A lysine on one of the target's helices stood out in this site, pairing with a binder aspartate while nonpolar binder side chains lay against it. The target was a GIY-YIG domain-containing protein, and the binder was a 64-residue minibinder that met it through helices 2 and 3.

Target sequence: MSIEHCVYIIECSDGSLYTGYTNDLAKRLKMHEQGKGAKYTRGRGPLKLRFHQVFSTKQEAMQIEYRIKKLTRFQKQQIIAKQRVGDVIDIRE

Starting binder: QMLSADEMWKMFKDYVREERKNGKEFKSSEEAQEAFGDYLLEQGYSFEQLIKFAIAINEKEKQQ

The predicted pose of the binder on its target:
């Protein structure tokens, strides 16, 4: 059974974007909803999952996550807009 | 084969150059990047590859 290495982007209520890594997306999103996910997202709910992608290895996912964090807002929005299956998921629901 | 950041940057620049030859005007790097992303999808690149292209372009533009 393989571990899924996931990079994700959450949209905060003020429109700001947060990028993260996890090997358990459902658990990580629940932590964000509870205000336990990241300092940046705390108090900025409701949060929306705008993008996620599974990568083959932890090393690849963490390298991609690091680099996505340094992208401009515009570039992050392009990643979100071009994801074929990426409808917004409201993680507070 | 995996593309290097230099190769991905060259592909972006070549794309912009060719589109300008065909009469396309890009008002900003951002507009060109949006069009390039659509072009890559039309060429059959995967979404994972698009992410890697975006990263390479961002890194190369920061060097300017």
């Amino acid at each position: 059974m393989s571990i899924e290495h996931c990079v994700y982007i959450i949209e905060c209520s003020d429109g700001s974007l947060y990028t993260g890594y996890t090997n358990d997306l459902a658990k990580r999103l629940k932590m964000h909803e509870q205000g336990k996910g990241a300092k940046y997202t705390r108090g900025r709910g409701p949060l929306k999952l705008r993008f996620h992608q599974v990568f083959s290895t932890k090393q690849e996912a963490m390298q991609i996550e690091y680099r996505i964090k340094k992208l401009t807002r515009f570039q992050k929005q392009q990643i979100i807009a071009k994801q074929r299956v990426g409808d917004v998921i409201d993680i507070r629901e | 084969q995996m593309l290097s950041a230099d190769e991905m940057w060259k592909m972006f620049k070549d794309y912009v150059r060719e589109e300008r030859k065909n009469g396309k005007e890009f008002k900003s790097s951002e507009e060109a990047q949006e069009a390039f992303g659509d072009y890559l999808l039309e060429q059959g690149y995967s979404f994972e590859q698009l992410i890697k292209f975006a990263i390479a372009i961002n890194e190369k533009e920061k060097q300017q």

All structures and effects came from comparing computed predictions, and none was measured. Each mutant was judged against the parent, the best design up to that point. Residues belong to the binder unless assigned to the target.

The first mutant combined Glu30 to Ile with Asn58 to Phe. Glu30, on helix 2, had rested on target Phe74. Asn58, on helix 3, had hydrogen-bonded to the target's Lys70 backbone and touched its Leu71 and Gln75. With both applied, predicted binding was reduced. No reliable pose emerged, and neither substitution could be singled out.

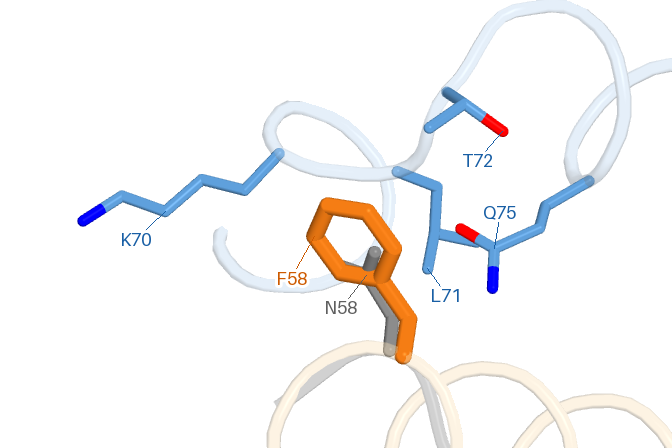
Asn58 to Phe, overlaid on the parent's pose near target Lys70, Leu71, Thr72 and Gln75, with the old side chain gray, the new one orange and target residues blue. Throughout, dashed lines are the polar contacts of just the one model drawn; the discussion ignores those that don't recur across predictions.

Gln33 to Arg replaced a helix 2 amide that hydrogen-bonded to target Gln75. For modelled binding, this was harmful. The binder's placement became uncertain, perhaps because the longer, charged side chain could not reproduce that bond.

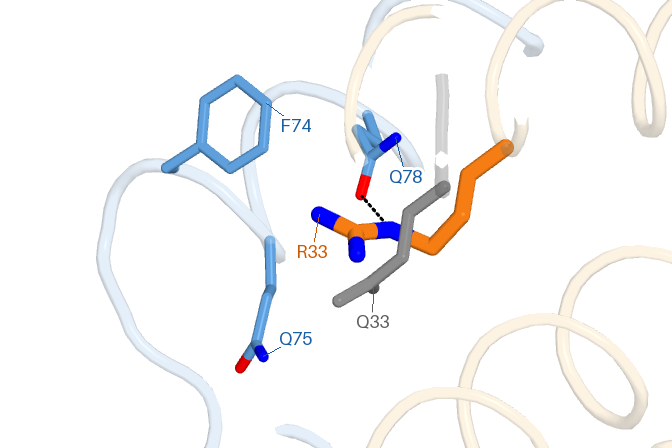
Gln33 to Arg, with target Phe74, Gln75 and Gln78.

Leu41 to Trp enlarged a helix 2 side chain lying against target Lys82. The mutant was predicted to bind less tightly than the parent. It had no dependable pose, and the indole may have been too bulky.

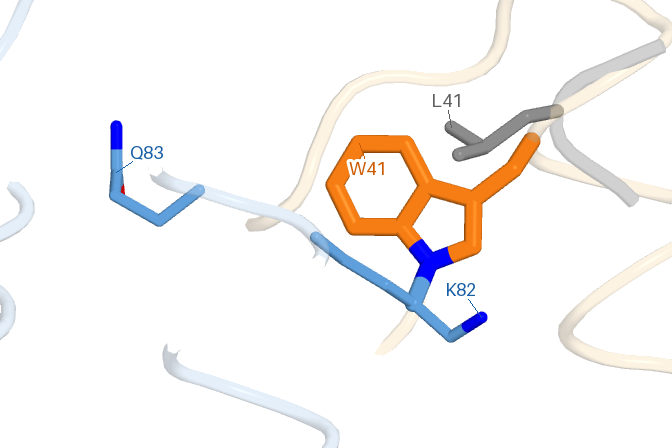
Leu41 to Trp, with target Lys82 and Gln83.

Glu34 to Tyr put a ring where helix 2 leaned on target Gln78. Its computed effect was to weaken binding. The complex was too uncertain for contacts to explain why.

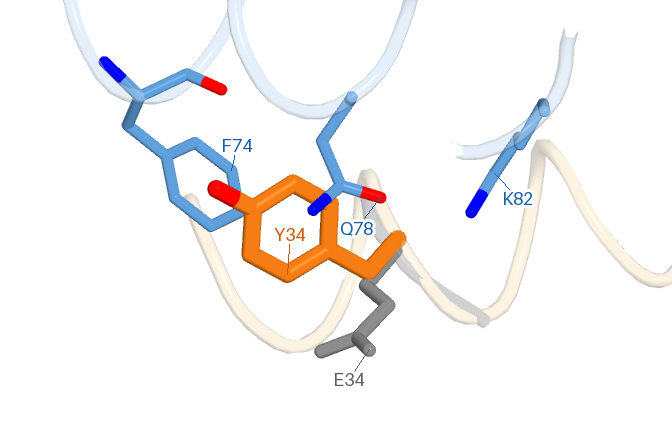
Glu34 to Tyr, overlaid on the parent's pose near target Phe74, Gln78 and Lys82.

Gln33 to Asn shortened the partner of target Gln75 while keeping its amide. Versus the parent, it was expected to bind worse. The pose was again unresolved. Together with the arginine result, this suggested that glutamine's particular reach mattered.

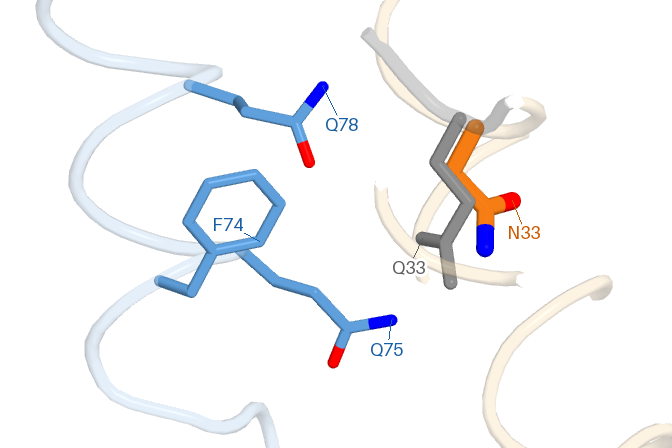
Gln33 to Asn, with target Phe74, Gln75 and Gln78.

Glu30 to Tyr, beside target Phe74, came with Phe47 to Leu on helix 3, where the ring had touched target Phe51, Ile79, Lys82 and Gln83. The pair was predicted to weaken binding. No trustworthy pose was available to show which contacts had suffered.

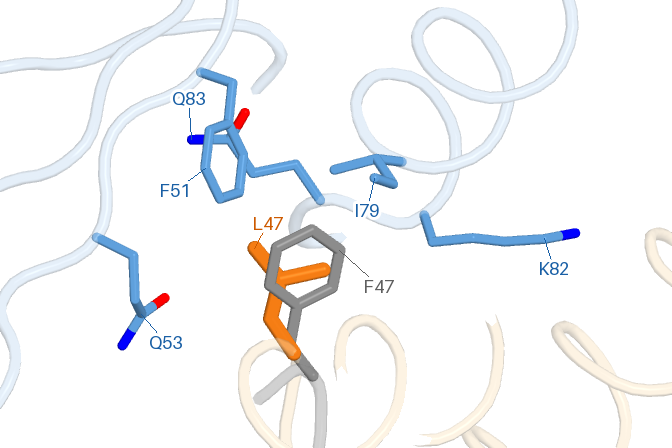
Phe47 to Leu, with target Phe51, Ile79, Lys82 and Gln83.

Glu30 to Tyr was next paired with Lys52 to Asn. That helix 3 lysine had formed a salt bridge with target Glu60 and touched target Ile64. With both applied, predicted binding was about maintained, and the parent stayed. Tyr30 lay on target Phe74 and made a backbone hydrogen bond to target Gln78, while Asn52 bonded to target Arg67. These bonds may have offset the lost bridge and some lost packing elsewhere. Tolerance of Tyr30 here cast suspicion on Leu47 in the previous mutant.

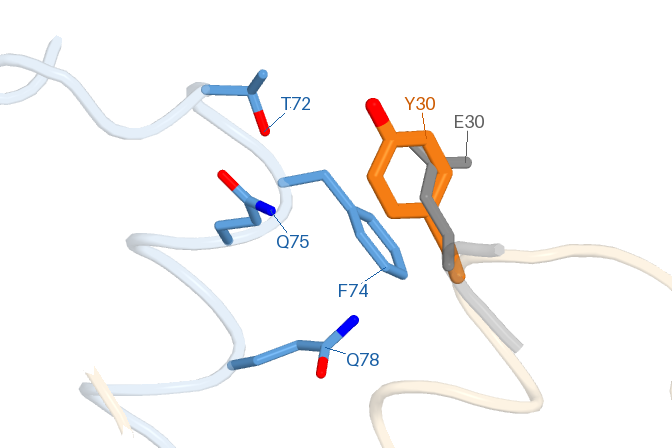
Glu30 to Tyr, with target Thr72, Phe74, Gln75 and Gln78.

Ala5 to Thr on helix 1 and Gln49 to Met on helix 3 altered residues with no lasting target contact. For computed binding, the pair was beneficial, and this mutant became the parent. Neither new residue engaged the target steadily, though the Ala54 backbone gained a hydrogen bond to target Gln75. The effect was presumably indirect and could not be assigned to either substitution.

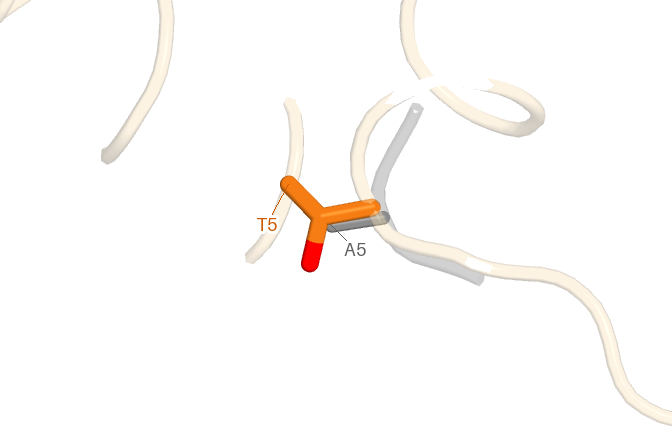
Ala5 to Thr, with no target residue near enough to draw.

Leu50 to Tyr changed a helix 3 residue resting on target Lys82. The mutant was predicted to bind more tightly than the parent and replaced it. Tyr50 reached target Ile79 as well as the lysine, so the broader ring probably covered this helix better. Asn58 switched its hydrogen bond from the target's Lys70 backbone to its Gln75, while Ala54 lost its bond and Ile51 left target Ile68.

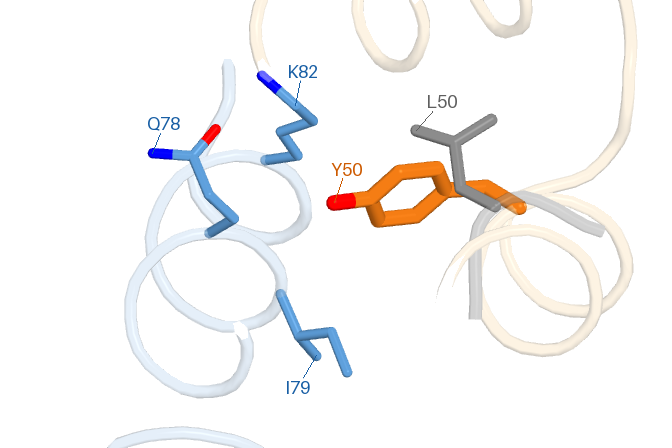
Leu50 to Tyr, with target Gln78, Ile79 and Lys82.

Glu30 to Trp, at target Phe74, accompanied Lys62 to Glu on helix 3, where the lysine had hydrogen-bonded to the target's Lys70 backbone. Their modelled effect was to weaken binding greatly. Trp30 spread over target Phe74, Gln75 and Gln78, but Glu62 held no steady contact, and Phe47 and Tyr50 both left target Ile79. The large ring may have shifted the binder, or the charge reversal may have been costly.

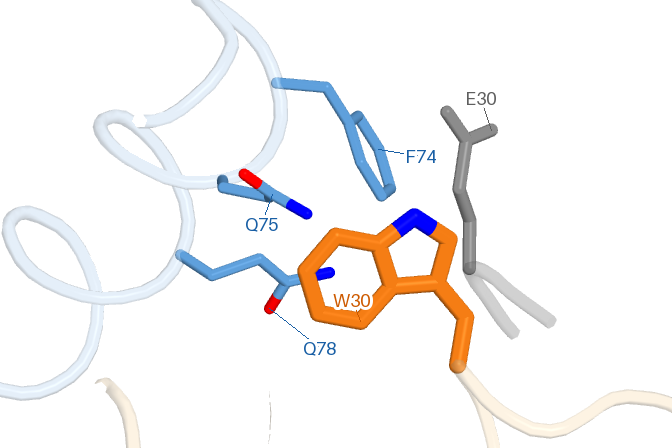
Glu30 to Trp, with target Phe74, Gln75 and Gln78.

Gly37 to Tyr and Asp38 to Glu changed neighbours on helix 2. The glycine had grazed target Lys82, and the aspartate had formed a salt bridge with it. Versus the parent, the mutant was expected to bind far worse. It could not be placed reliably. Crowding by the ring or a misaligned bridge could each have been responsible.

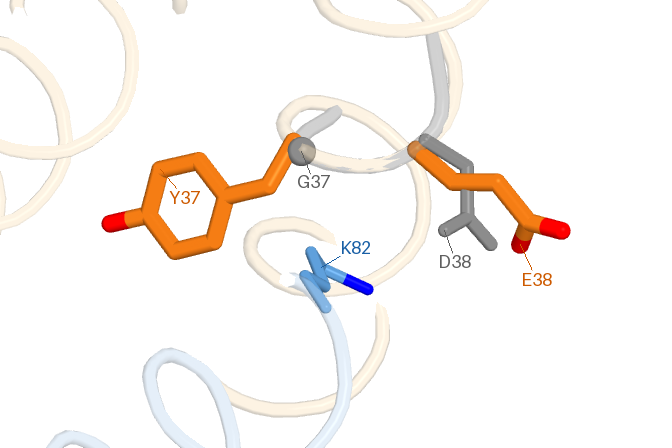
Gly37 to Tyr and Asp38 to Glu, overlaid on the parent's pose near target Lys82.

Glu48 to Ile replaced a helix 3 acid that lay on target Phe55, close to the similarly charged target Glu60. It was predicted to strengthen binding and was carried forward. Ile48 touched target Gln53 and Phe55, although Ile51 lost contact with the former. It likely relieved charge repulsion while offering the target's strand a nonpolar surface.

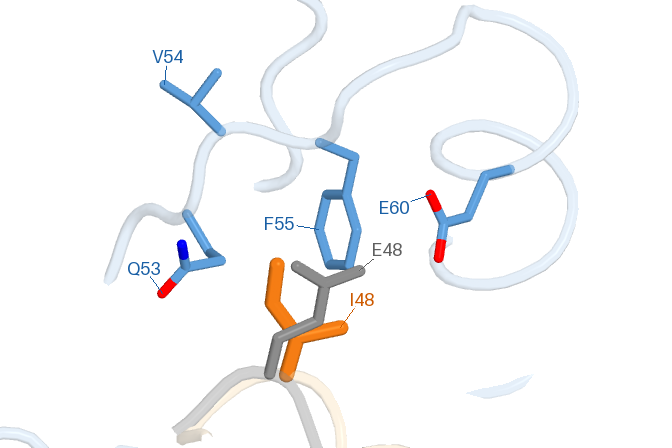
Glu48 to Ile, with target Gln53, Val54, Phe55 and Glu60.

Asp38 to Ser put a small hydroxyl in place of the acid paired with target Lys82. With it applied, predicted binding was sharply reduced. No credible pose remained. The salt bridge probably anchored helix 2, something a short, neutral serine could not do.

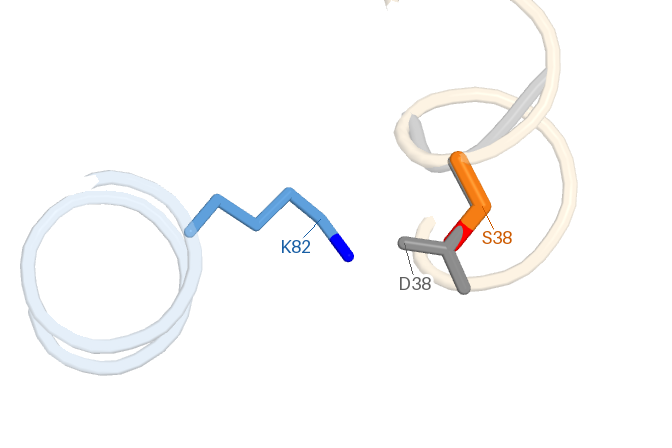
Asp38 to Ser, overlaid on the parent's pose near target Lys82.

Lys62 to Gln neutralized the residue bonded to the target's Lys70 backbone. For modelled binding, this was essentially inconsequential, and it was not kept. Gln62 made no persistent contact, so the bond seemed dispensable, and its loss alone was unlikely to explain the Trp30 and Glu62 mutant.

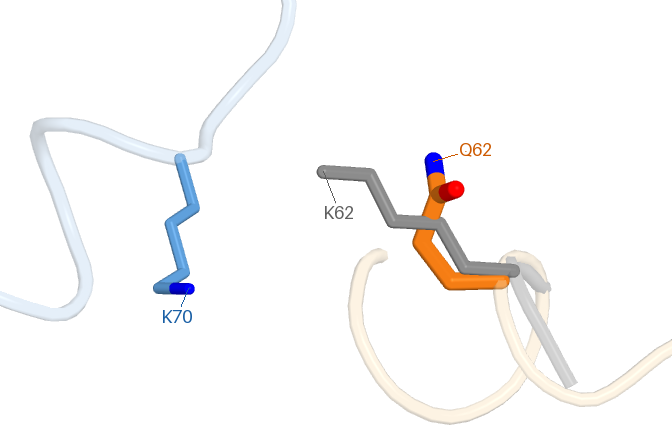
Lys62 to Gln, with target Lys70.

Phe47 to Met and Ala54 to Ile came together on helix 3. The ring had contacted target Phe51, Ile79, Lys82 and Gln83, while the alanine only brushed target Leu71 and Gln75. The mutant was predicted to bind more tightly and became the parent. Met47 kept the ring's partners except target Phe51, and Ile54 settled against target Leu71 and Gln75, though Glu34 lost a backbone hydrogen bond to target Lys82. Filling space at position 54 was a plausible reason, but neither substitution was tested alone.

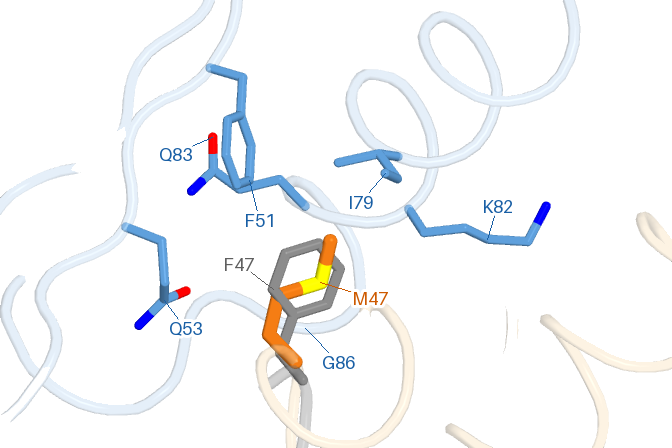
Phe47 to Met, with target Phe51, Ile79, Lys82 and Gln83.

Met47 to Ile and Tyr50 to Lys changed side chains that both covered target Ile79 and Lys82. Their computed effect was to weaken binding severely. Ile47 retained only target Lys82, and Lys50 scarcely reached target Gln78. Uncovering target Ile79 and bringing a positive charge near the target lysine may both have contributed.

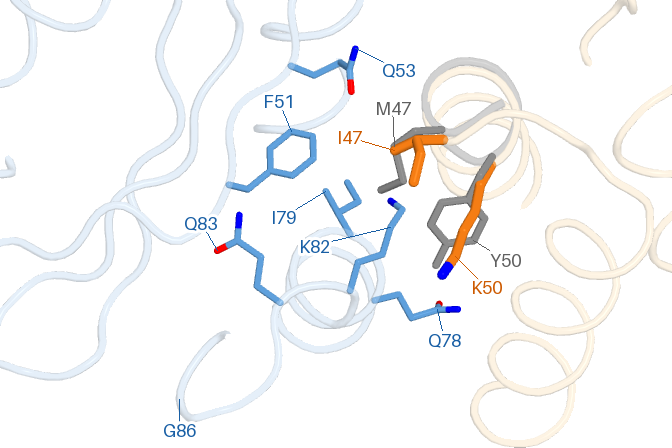
Met47 to Ile and Tyr50 to Lys, with target Gln78, Ile79, Lys82 and Gln83.

Glu30 to Lys reversed the charge beside target Phe74, and Ile48 to Met changed the residue on target Gln53 and Phe55. Versus the parent, the mutant was expected to bind worse. Both positions kept their partners, so the contacts did not explain the decline.

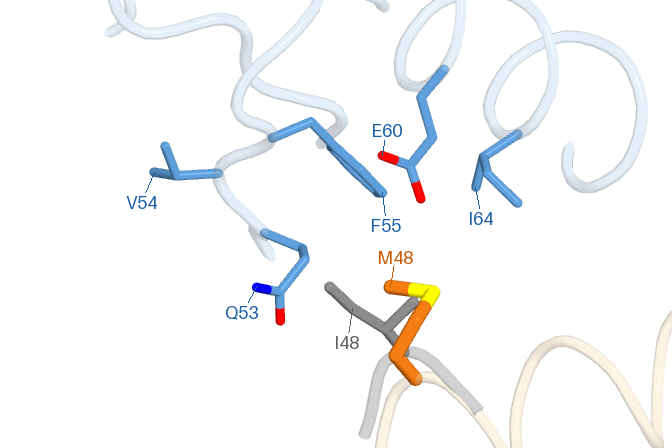
Ile48 to Met, with target Gln53, Phe55, Glu60 and Ile64.

Glu34 to Gln exchanged the acid against target Gln78 for its amide. It was predicted to leave binding about unchanged, and the parent stood. Gln34 made the same contact, suggesting that shape mattered more than charge here, given the earlier tyrosine result.

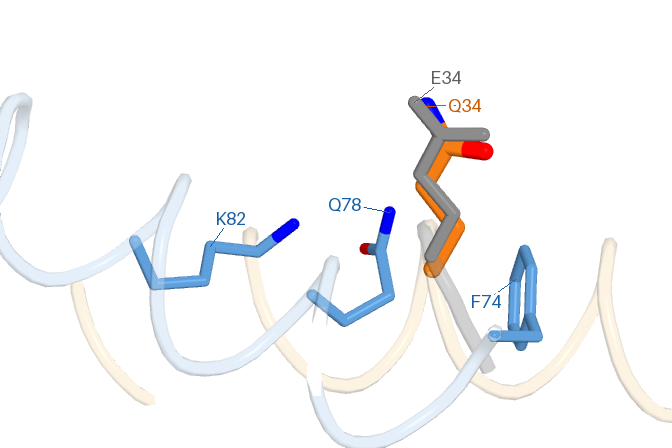
Glu34 to Gln, with target Phe74, Gln78 and Lys82.

The best design carried Ala5 to Thr, Phe47 to Met, Glu48 to Ile, Gln49 to Met, Leu50 to Tyr and Ala54 to Ile. Its interface was modelled with confidence, and it was predicted to bind far better than the start.

Final binder: QMLSTDEMWKMFKDYVREERKNGKEFKSSEEAQEAFGDYLLEQGYSMIMYIKFIIAINEKEKQQ

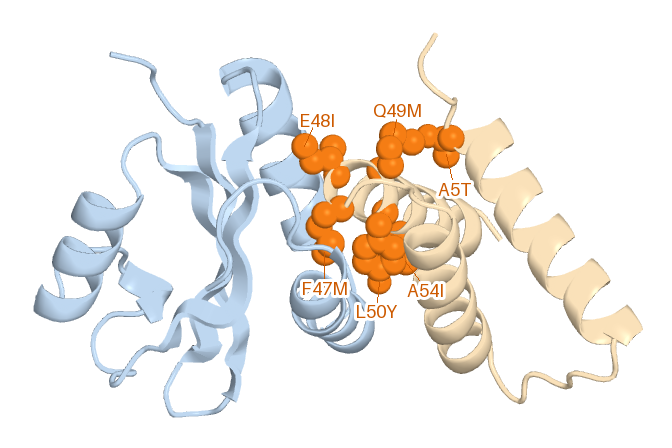
The whole final complex, with the target pale blue, the binder pale orange and side chains that differ from the start as orange spheres.

The predictions favored a largely nonpolar face on helix 3: Met47 and Tyr50 over target Ile79 and Lys82, Ile48 on target Gln53 and Phe55, and Ile54 against target Leu71 and Gln75. Ile51 and Ile55 completed this face but were never varied. Beside it, Lys52 and Glu59 formed salt bridges with target Glu60 and Arg67. On helix 2, the predictions favored Asp38 and Leu41 at target Lys82, Gln33 at target Gln75, and either glutamate or glutamine at position 34.

They disfavored an acid at position 48 near target Glu60, loss of the Asp38 bridge, a longer or shorter side chain at 33, and large rings at 34 or 41. On the weaker evidence of paired substitutions, they also argued against uncovering target Ile79 or crowding target Lys82, and gave no reason to replace Glu30.